# Mutating a minibinder against a Francisellaceae DNAase

The target was a DNAase from Francisellaceae, possibly a single domain of the full protein.

Target sequence: MLLDAHVHTDKYSSADIKKVAIECEAYNIKLLSVAMCIPSYEKIKSLSEKYKFIIPSFGVHPWKAEEYSNKLPILDKYLSESRFIGEIGLDKRFLEYASPYDDQLKVFEYIVSHSETKSKLLNLHTSGAETEVVNLLEKYNCSRFMVHWYSGSLDILDNYLSLGGFFSIGVEVLFSKHIQEIASALPLDRILIETDNPSAYSWLLGEEVNDGMPSLLFKVINKVCEVKKITTNEFMVQLEKNQANILATTTNLVV

The starting minibinder, 65 residues long: MKKDIKDFEFDELPPRVQKLIRLMARHFFGEDATEEEVERTLRGAKKVKSGPHADLLQKAVKKNL

Here is the predicted structure of the unmutated complex.
């Protein structure tokens, strides 16, 4: 089984999700699907009832935080019902264009401190706020999390690792020396892979492309193996263990 | 007269939209993103219609065009 650890499945067209379903069935791929907000999650949950390869997550993306910061209890039923929490976090990169930082903090702290969130995997957005996020994870004793598309410093990376974090490496590893340095520095037993589909690769190329899900995942896998100087078989054996660890409940964790 | 990002060269865009395209280029290519990578990001902005970054950009374009 191969896991795409960060996908916005609600952003696929009806035609494209059918194509993805064929690919996921053929290659035994599952999608850890992250929500931007309540309507996003409801679409993902509906899709997951039809397509069993979709694993839904509930979260409020930092860019949507202002829609919820004054009505936080509305989140309670979704935090209770969802087995996975994401996408959540803080963003200082796009601050002028997205939710105010104070709204982001209110929502993020509410979610990570919530009794229903304890022991659930967090799928984290940290862009431009890597230090602030890791400090809050420590404050609230969050030990089950993955960092999506980490692009921060190697020093702050170590702080996440000391808390038990996993990291999903995405398609930017094909283009960026900094992401390749991060992949090289990460312990192999903390690496996941992702696409951030449907659109991340198209942005990196500057054109709309329709590369299949398996093709993108194997491009990332092959680059990670190149950077780590390991065989694909060695990586796939460890990757399978990493995926099992993040999908398990706390009582089923493999050490 | 159309108010769609596809009708503009980079220098014709409002300053706040230019800044967002540069921030997106830094996000995709790193903090040392080149002017060629900024131009690539603008090409993506003209073609990529859905997804979180497209939504953010469309919101900024609406407010400033």
């Amino acid at each position: 089984m191969l896991l795409d650890a960060h996908v916005h499945t609600d952003k696929y067209s009806s035609a494209d999700i059918k194509k993805v379903a064929i690919e996921c069935e053929a290659y035994n791929i599952k999608l850890l699907s992250v929500a931007m907000c309540i309507p996003s999650y409801e679409k993902i949950k509906s899709l997951s009832e039809k397509y069993k390869f979709i694993i839904p997550s509930f979260g409020v993306h930092p860019w949507k935080a202002e829609e919820y910061s004054n009505k936080l209890p509305i989140l309670d039923k979704y935090l209770s019902e969802s087995r996975f929490i994401g996408e959540i976090g803080l963003d200082k990169r796009f601050l002028e264009y997205a939710s105010p930082y104070d709204d982001q903090l209110k929502v993020f702290e509410y979610i990570v401190s919530h009794s229903e969130t304890k022991s659930k995997l967090l799928n984290l957005h940290t862009s431009g706020a890597e230090t602030e996020v890791v400090n809050l994870l420590e404050k609230y004793n969050c030990s089950r999390f993955m960092v999506h598309w980490y692009s921060g410093s190697l020093d702050i990376l170590d702080n996440y690792l000391s808390l038990g974090g996993f990291f999903s490496i995405g398609v930017e590893v094909l283009f960026s020396k900094h992401i390749q340095e991060i992949a090289s520095a990460l312990p192999l037993d903390r690496i996941l892979i992702e696409t951030d589909n449907p659109s991340a690769y198209s942005w990196l190329l500057g054109e709309e492309v329709n590369d299949g899900m398996p093709s993108l995942l194997f491009k990332v896998i092959n680059k990670v193996c190149e950077v780590k100087k390991i065989t694909t078989n060695e990586f796939m054996v460890q990757l399978e263990k990493n995926q099992a660890n993040i999908l398990a409940t706390t009582t089923n964790l493999v050490v | 007269m159309k108010k769609d990002i596809k009708d503009f060269e980079f220098d014709e865009l409002p300053p706040r939209v230019q800044k967002l395209i540069r921030l997106m280029a830094r996000h995709f290519f790193g903090e040392d993103a080149t002017e060629e990578e900024v131009e690539r990001t603008l090409r993506g902005a003209k073609k990529v219609k859905s997804g979180p970054h497209a939504d953010l950009l469309q919101k900024a374009v609406k407010k400033n065009l």

The site on the target was rich in aromatic residues, including W63, F94, Y97, W149 and W203, with charges supplied by K11, R93 and E96. The binder's first helix lay across target Y97, F94 and W203, its second followed the stretch from W203 to E207, and its third covered W63.

Every structure here, and every gain, loss or tie in binding, was computed rather than measured. Each variant was built from the best design so far, called the baseline, and all mutations were in the binder.

## E31Q+G44W

Bearing E31Q+G44W, the binder was predicted to bind far less strongly. In the baseline, loop residue E31 formed a salt bridge with target R93, while G44 in helix 2 grazed target W203 and G206. The variant could not be placed reliably. A bulky tryptophan may have crowded the interface, or the lost charge may have mattered.

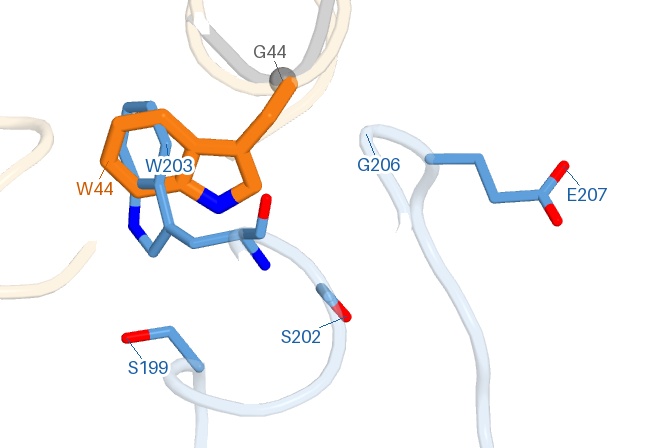
G44W overlaid on the earlier pose near target S202, W203 and G206, with the old side chain gray, the new one orange and target residues blue. Throughout, dashed lines are the polar contacts of just the one model drawn; the text goes by what most predictions agree on, which may be fewer bonds.

## R16L+L20Y+R40K

With R16L+L20Y+R40K, the modelled complex seemed about as tightly bound, and the baseline stayed. In helix 1, L16 traded arginine's hydrogen bond to the target E96 backbone for packing against target Y97, while Y20 kept leucine's partners. In helix 2, K40 held target L205 but lost G206. Small gains and losses may have cancelled.

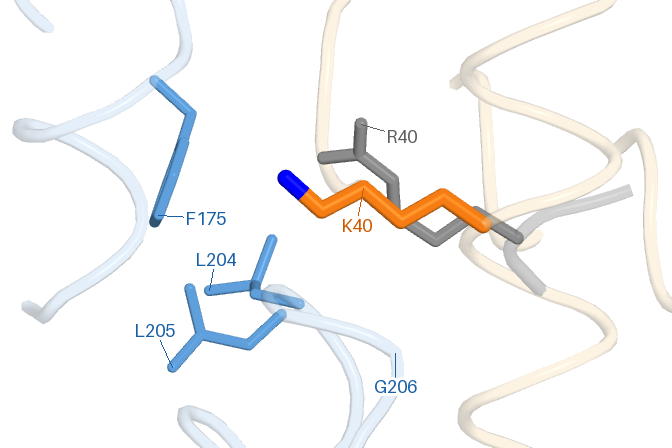
R40K beside target F175, L204, L205 and G206.

## F28I+G30A+L57A

With F28I+G30A+L57A, predicted binding came out far weaker than for the baseline. Binder F28, late in helix 1, had nestled against target W149, W203 and L204, whereas binder G30 and L57 only brushed the target. No dependable pose emerged. Losing the aromatic ring is a plausible cause, though either alanine could have disturbed the binder's fold.

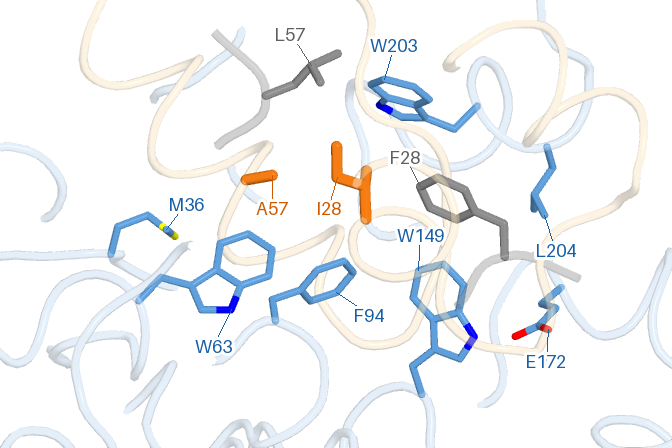
F28I+L57A overlaid on the earlier pose, with target F94, W149, W203 and L204.

## F28Y+A60L

If I had to sum up the prediction for F28Y+A60L in a word, it'd be worse, and by a wide margin. Tyrosine added a hydroxyl to a ring in largely hydrophobic surroundings, and leucine enlarged a helix 3 residue that had skimmed target Y97. Either might have fitted poorly, but there was no trustworthy pose to check.

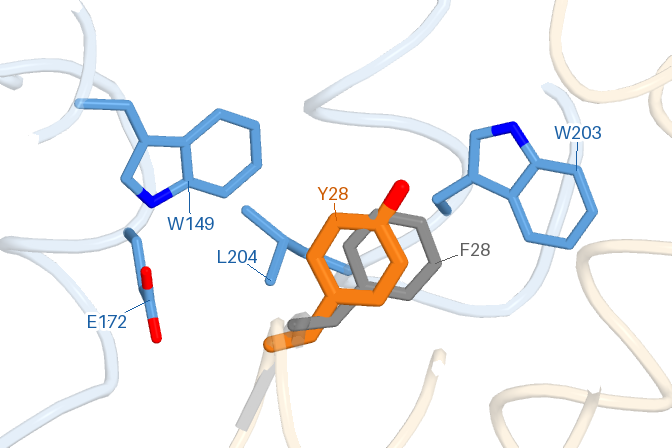
F28Y overlaid on the earlier pose among target W149, E172, W203 and L204.

## R16F+R40K+R43K

Carrying R16F+R40K+R43K, the binder was expected to bind less strongly. Its F16 lay against target Y97 but gave up the hydrogen bond to the E96 backbone. In helix 2, K40 let go of target G206 as K43 settled onto it. These shifts resembled those of the earlier neutral variant, so they do not readily explain the decline.

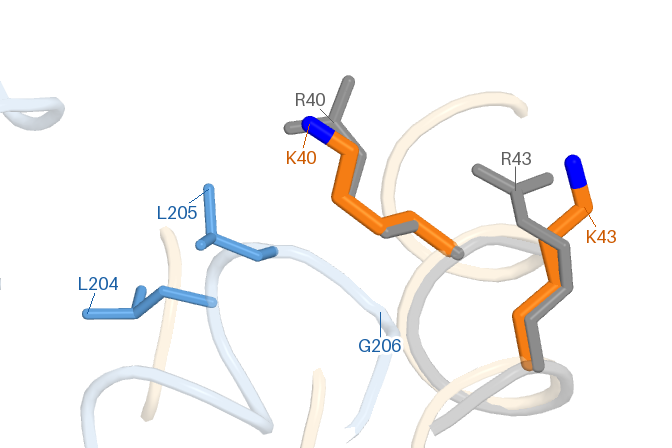
R40K+R43K alongside target L204, L205 and G206.

## R16V+V48I

With R16V+V48I, the modelled complex seemed more tightly bound, and this became the baseline. Binder V16 made the same trade as leucine and phenylalanine had. I48, in the loop after helix 2, kept valine's contacts with target S202 and W203. Its extra carbon may have filled that space better, although neither mutation was tested alone.

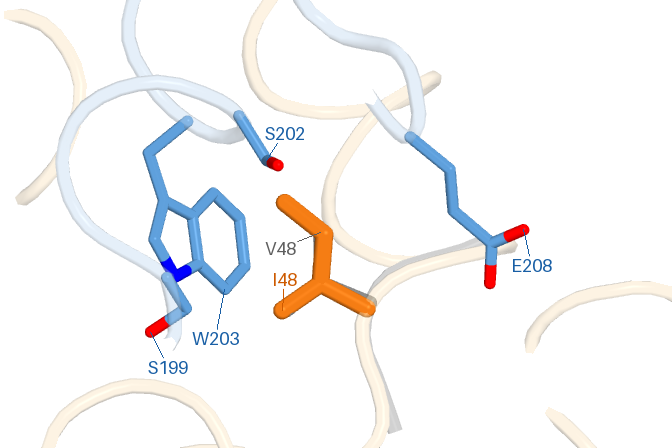
V48I beside target S199, S202, W203 and E208.

## V16K+K59D

With V16K+K59D, computed binding came out stronger than for the baseline, and both mutations were carried forward. Binder K16 kept the packing and backbone hydrogen bond with target Y97 and added a salt bridge to E96. Lysine's long, positively tipped chain plausibly suited this pairing of ring and acid. In helix 3, D59 gave up a faint contact with target Y97.

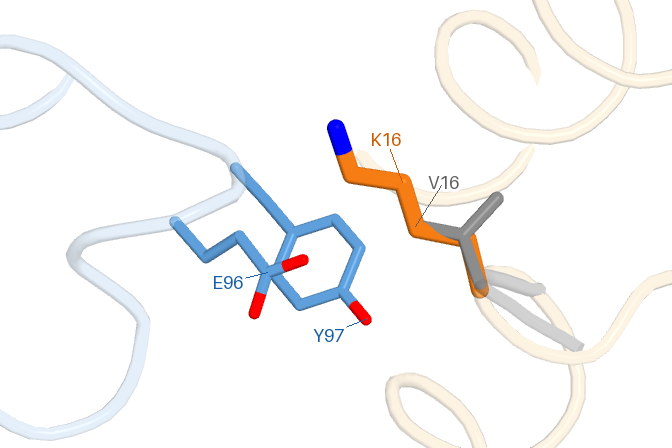
V16K next to target E96 and Y97.

## I48E+S50K

The short verdict on I48E+S50K was much worse predicted binding. In the binder's loop, E48 still met target S202 and W203, adding contact with S199 and a backbone hydrogen bond to W203. Binder K50 retained the backbone hydrogen bond to target S199. The contacts do not account for the drop, though partly burying a carboxylate in place of isoleucine could be costly.

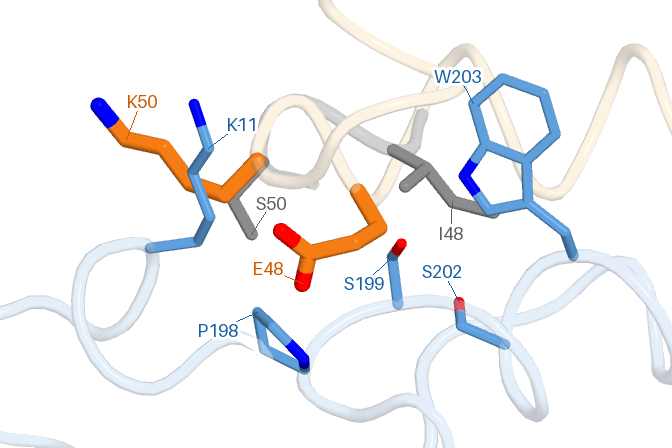
I48E+S50K near target K11, S199, S202 and W203.

## F29Y+E31D

Bearing F29Y+E31D, the binder was predicted to hold the target less strongly. Y29, ending helix 1, stayed against target L204 and hydrogen-bonded to the W203 and L204 backbones, while binder R40 lost its own bond to L204. Binder D31 preserved the salt bridge with target R93. The hydroxyl may have displaced a useful partner, or the shorter acid may have reached less comfortably.

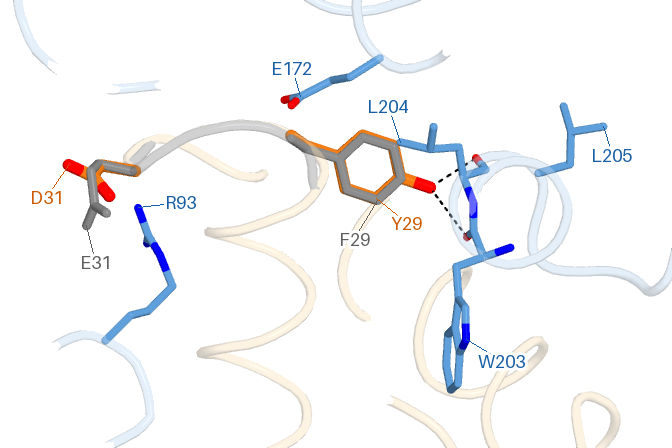
F29Y+E31D with target R93, W203 and L204.

## I48L+H53F

With I48L+H53F, the computed complex seemed about as tightly bound, so neither mutation was kept. Binder L48 added a contact with target E208, and F53 in helix 3 reached target F94 as well as W63 and W203. Both positions apparently tolerated these similarly sized replacements, but the added contacts brought no clear benefit.

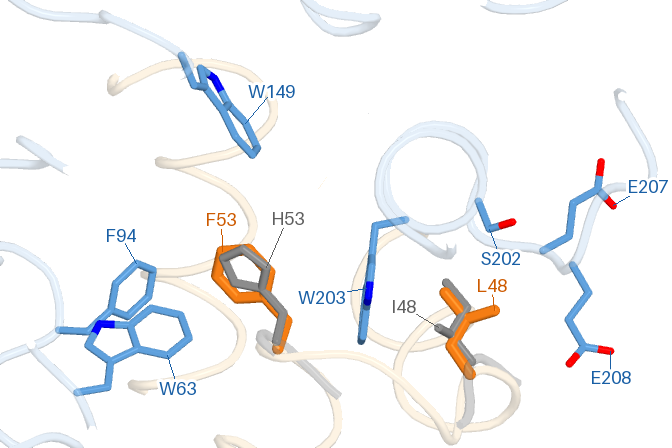
I48L+H53F among target W63, F94, S202, W203 and E208.

## R26Q+D32N+R40K

With R26Q+D32N+R40K, predicted binding came out stronger, giving a new baseline. Q26 in helix 1 only grazed target R93, as arginine had, and loop residue N32 made no lasting contact. Binder K40 rested on target L205 and G206 without arginine's hydrogen bond to the L204 backbone. The contacts offer no clear explanation, but removing a positive charge near target R93 may have eased repulsion.

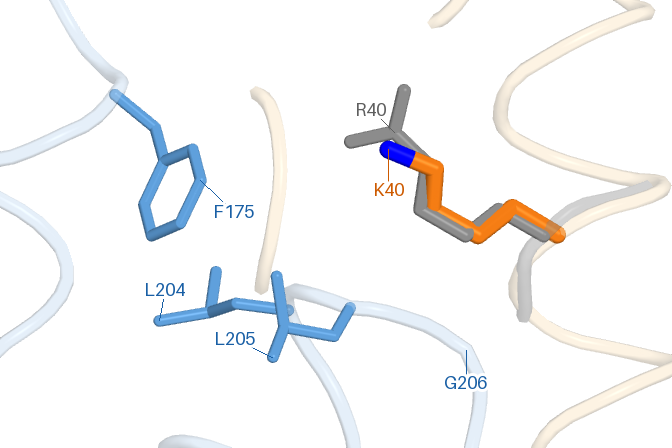
R40K near target F175, L204, L205 and G206.

## L20F+K40R+G44Q

Put briefly, the prediction for L20F+K40R+G44Q was far worse. Binder F20 kept leucine's contacts with target F94 and Y97, and R40 regained its bond to the target L204 backbone at the expense of packing. Binder Q44 hydrogen-bonded to target S202 and pressed against W203 and G206. Meanwhile, binder S50 switched from target S199 to K11, suggesting that added bulk had shifted the fit.

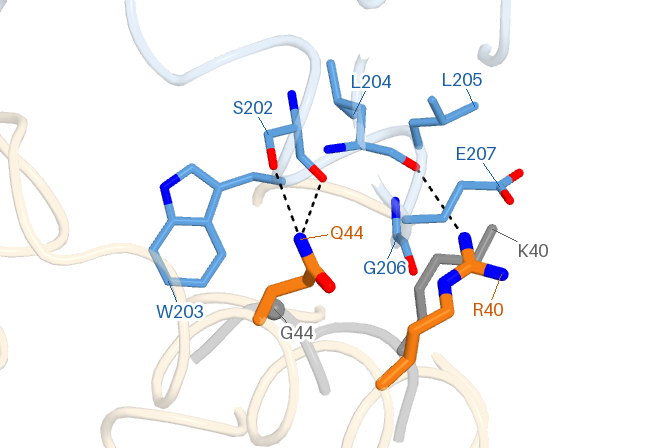
G44Q+K40R along the target stretch from S202 to E207.

## L20F+G44Q

Carrying just L20F+G44Q, the binder was again expected to bind far less strongly, so the drop did not require K40R. Binder Q44 bonded to target S202 as before, S50 made the same switch, and K40 lost target L205. Crowding at binder position 44 would fit the G44W result too, but L20F could equally have been responsible here.

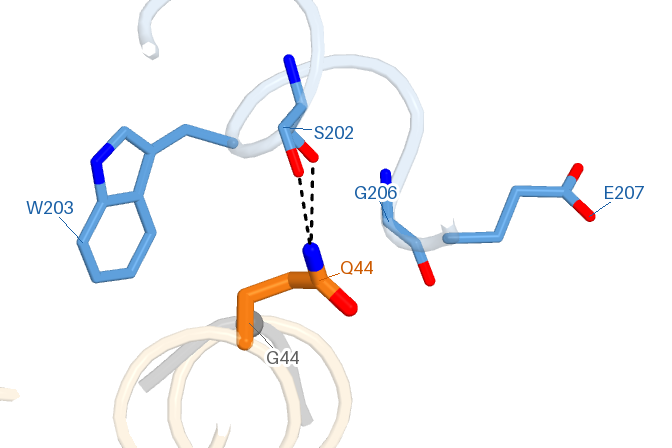
G44Q beside target S202, W203, G206 and E207.

## F28N+F29Y

With F28N+F29Y, the modelled complex seemed much more loosely bound. Binder N28 touched target L204 but lost phenylalanine's packing against W149 and W203. Binder Y29 hydrogen-bonded to the target L204 backbone, and the salt bridge from binder E31 to target R93 disappeared. A small polar amide was probably a poor substitute for a ring beside tryptophans.

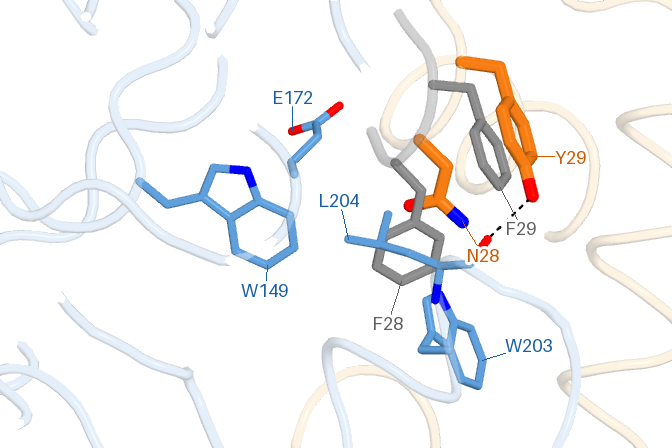
F28N+F29Y near target W149, E172, W203 and L204.

## Q26E+E31S+T41W

With Q26E+E31S+T41W, computed binding came out far weaker than for the baseline. Neither E26 nor S31 held a stable contact, so the binder's salt bridge to target R93 was gone. W41 in helix 2 lay against target W203, as threonine had, but binder M24 lost its contact there. Both the missing charge pair and crowding may have contributed.

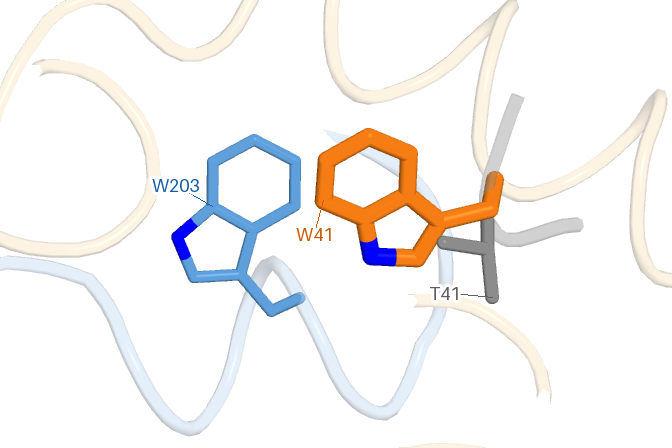
T41W beside target W203.

## F28W+D55N

Summed up, the prediction for F28W+D55N was much worse. Tryptophan enlarged the binder ring that had fitted against target W149 and W203, and asparagine removed the helix 3 charge that had paired with target K11. The binder had no reliable placement, leaving excess bulk and the lost salt bridge as possible causes.

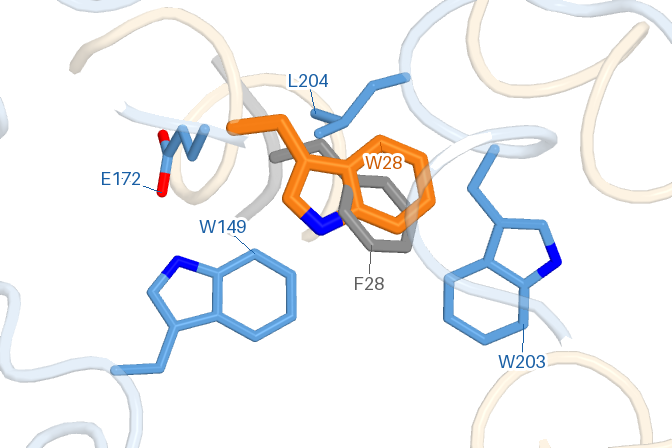
F28W overlaid on the earlier pose among target W149, E172, W203 and L204.

## The final design: R16K+R26Q+D32N+R40K+V48I+K59D

The best design overall was the baseline left by R26Q+D32N+R40K. Its predicted binding was far better than the starting design's, and its interface was modelled with confidence.

Final sequence: MKKDIKDFEFDELPPKVQKLIRLMAQHFFGENATEEEVEKTLRGAKKIKSGPHADLLQDAVKKNL

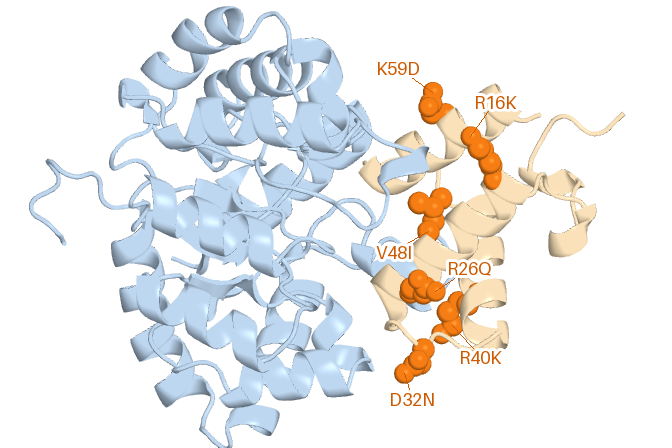
The final complex, with the target pale blue, the binder pale orange and side chains that differ from the start as orange spheres.

## What this target wants from a binder

The predictions favored close, mostly hydrophobic packing over the target's aromatic residues. Binder L20, L23 and L56 covered target F94 and Y97; binder M24, T41, A45 and I48 surrounded target W203; and binder P52 and H53 met target W63. Phenylalanine was favored at binder position 28, against target W149 and W203, and at 29, against target L204. Isoleucine or leucine suited binder position 48, and histidine or phenylalanine suited 53.

Around that core, the favored design paired binder K19, E31 and D55 with target E96, R93 and K11, respectively. It also carried lysine at 16 and 40 and neutral glutamine at 26, although K16's salt bridge did not persist in the final model.

Because mutations came in groups, individual blame remains an inference. Still, the predictions argued against replacing binder F28, putting tyrosine at 29, adding bulk at 41 or 44, placing an acid at 48, or altering the acids at 31 and 55. Several variants gained hydrogen bonds yet had weaker predicted binding, so preserving the fit appeared to matter more than adding contacts.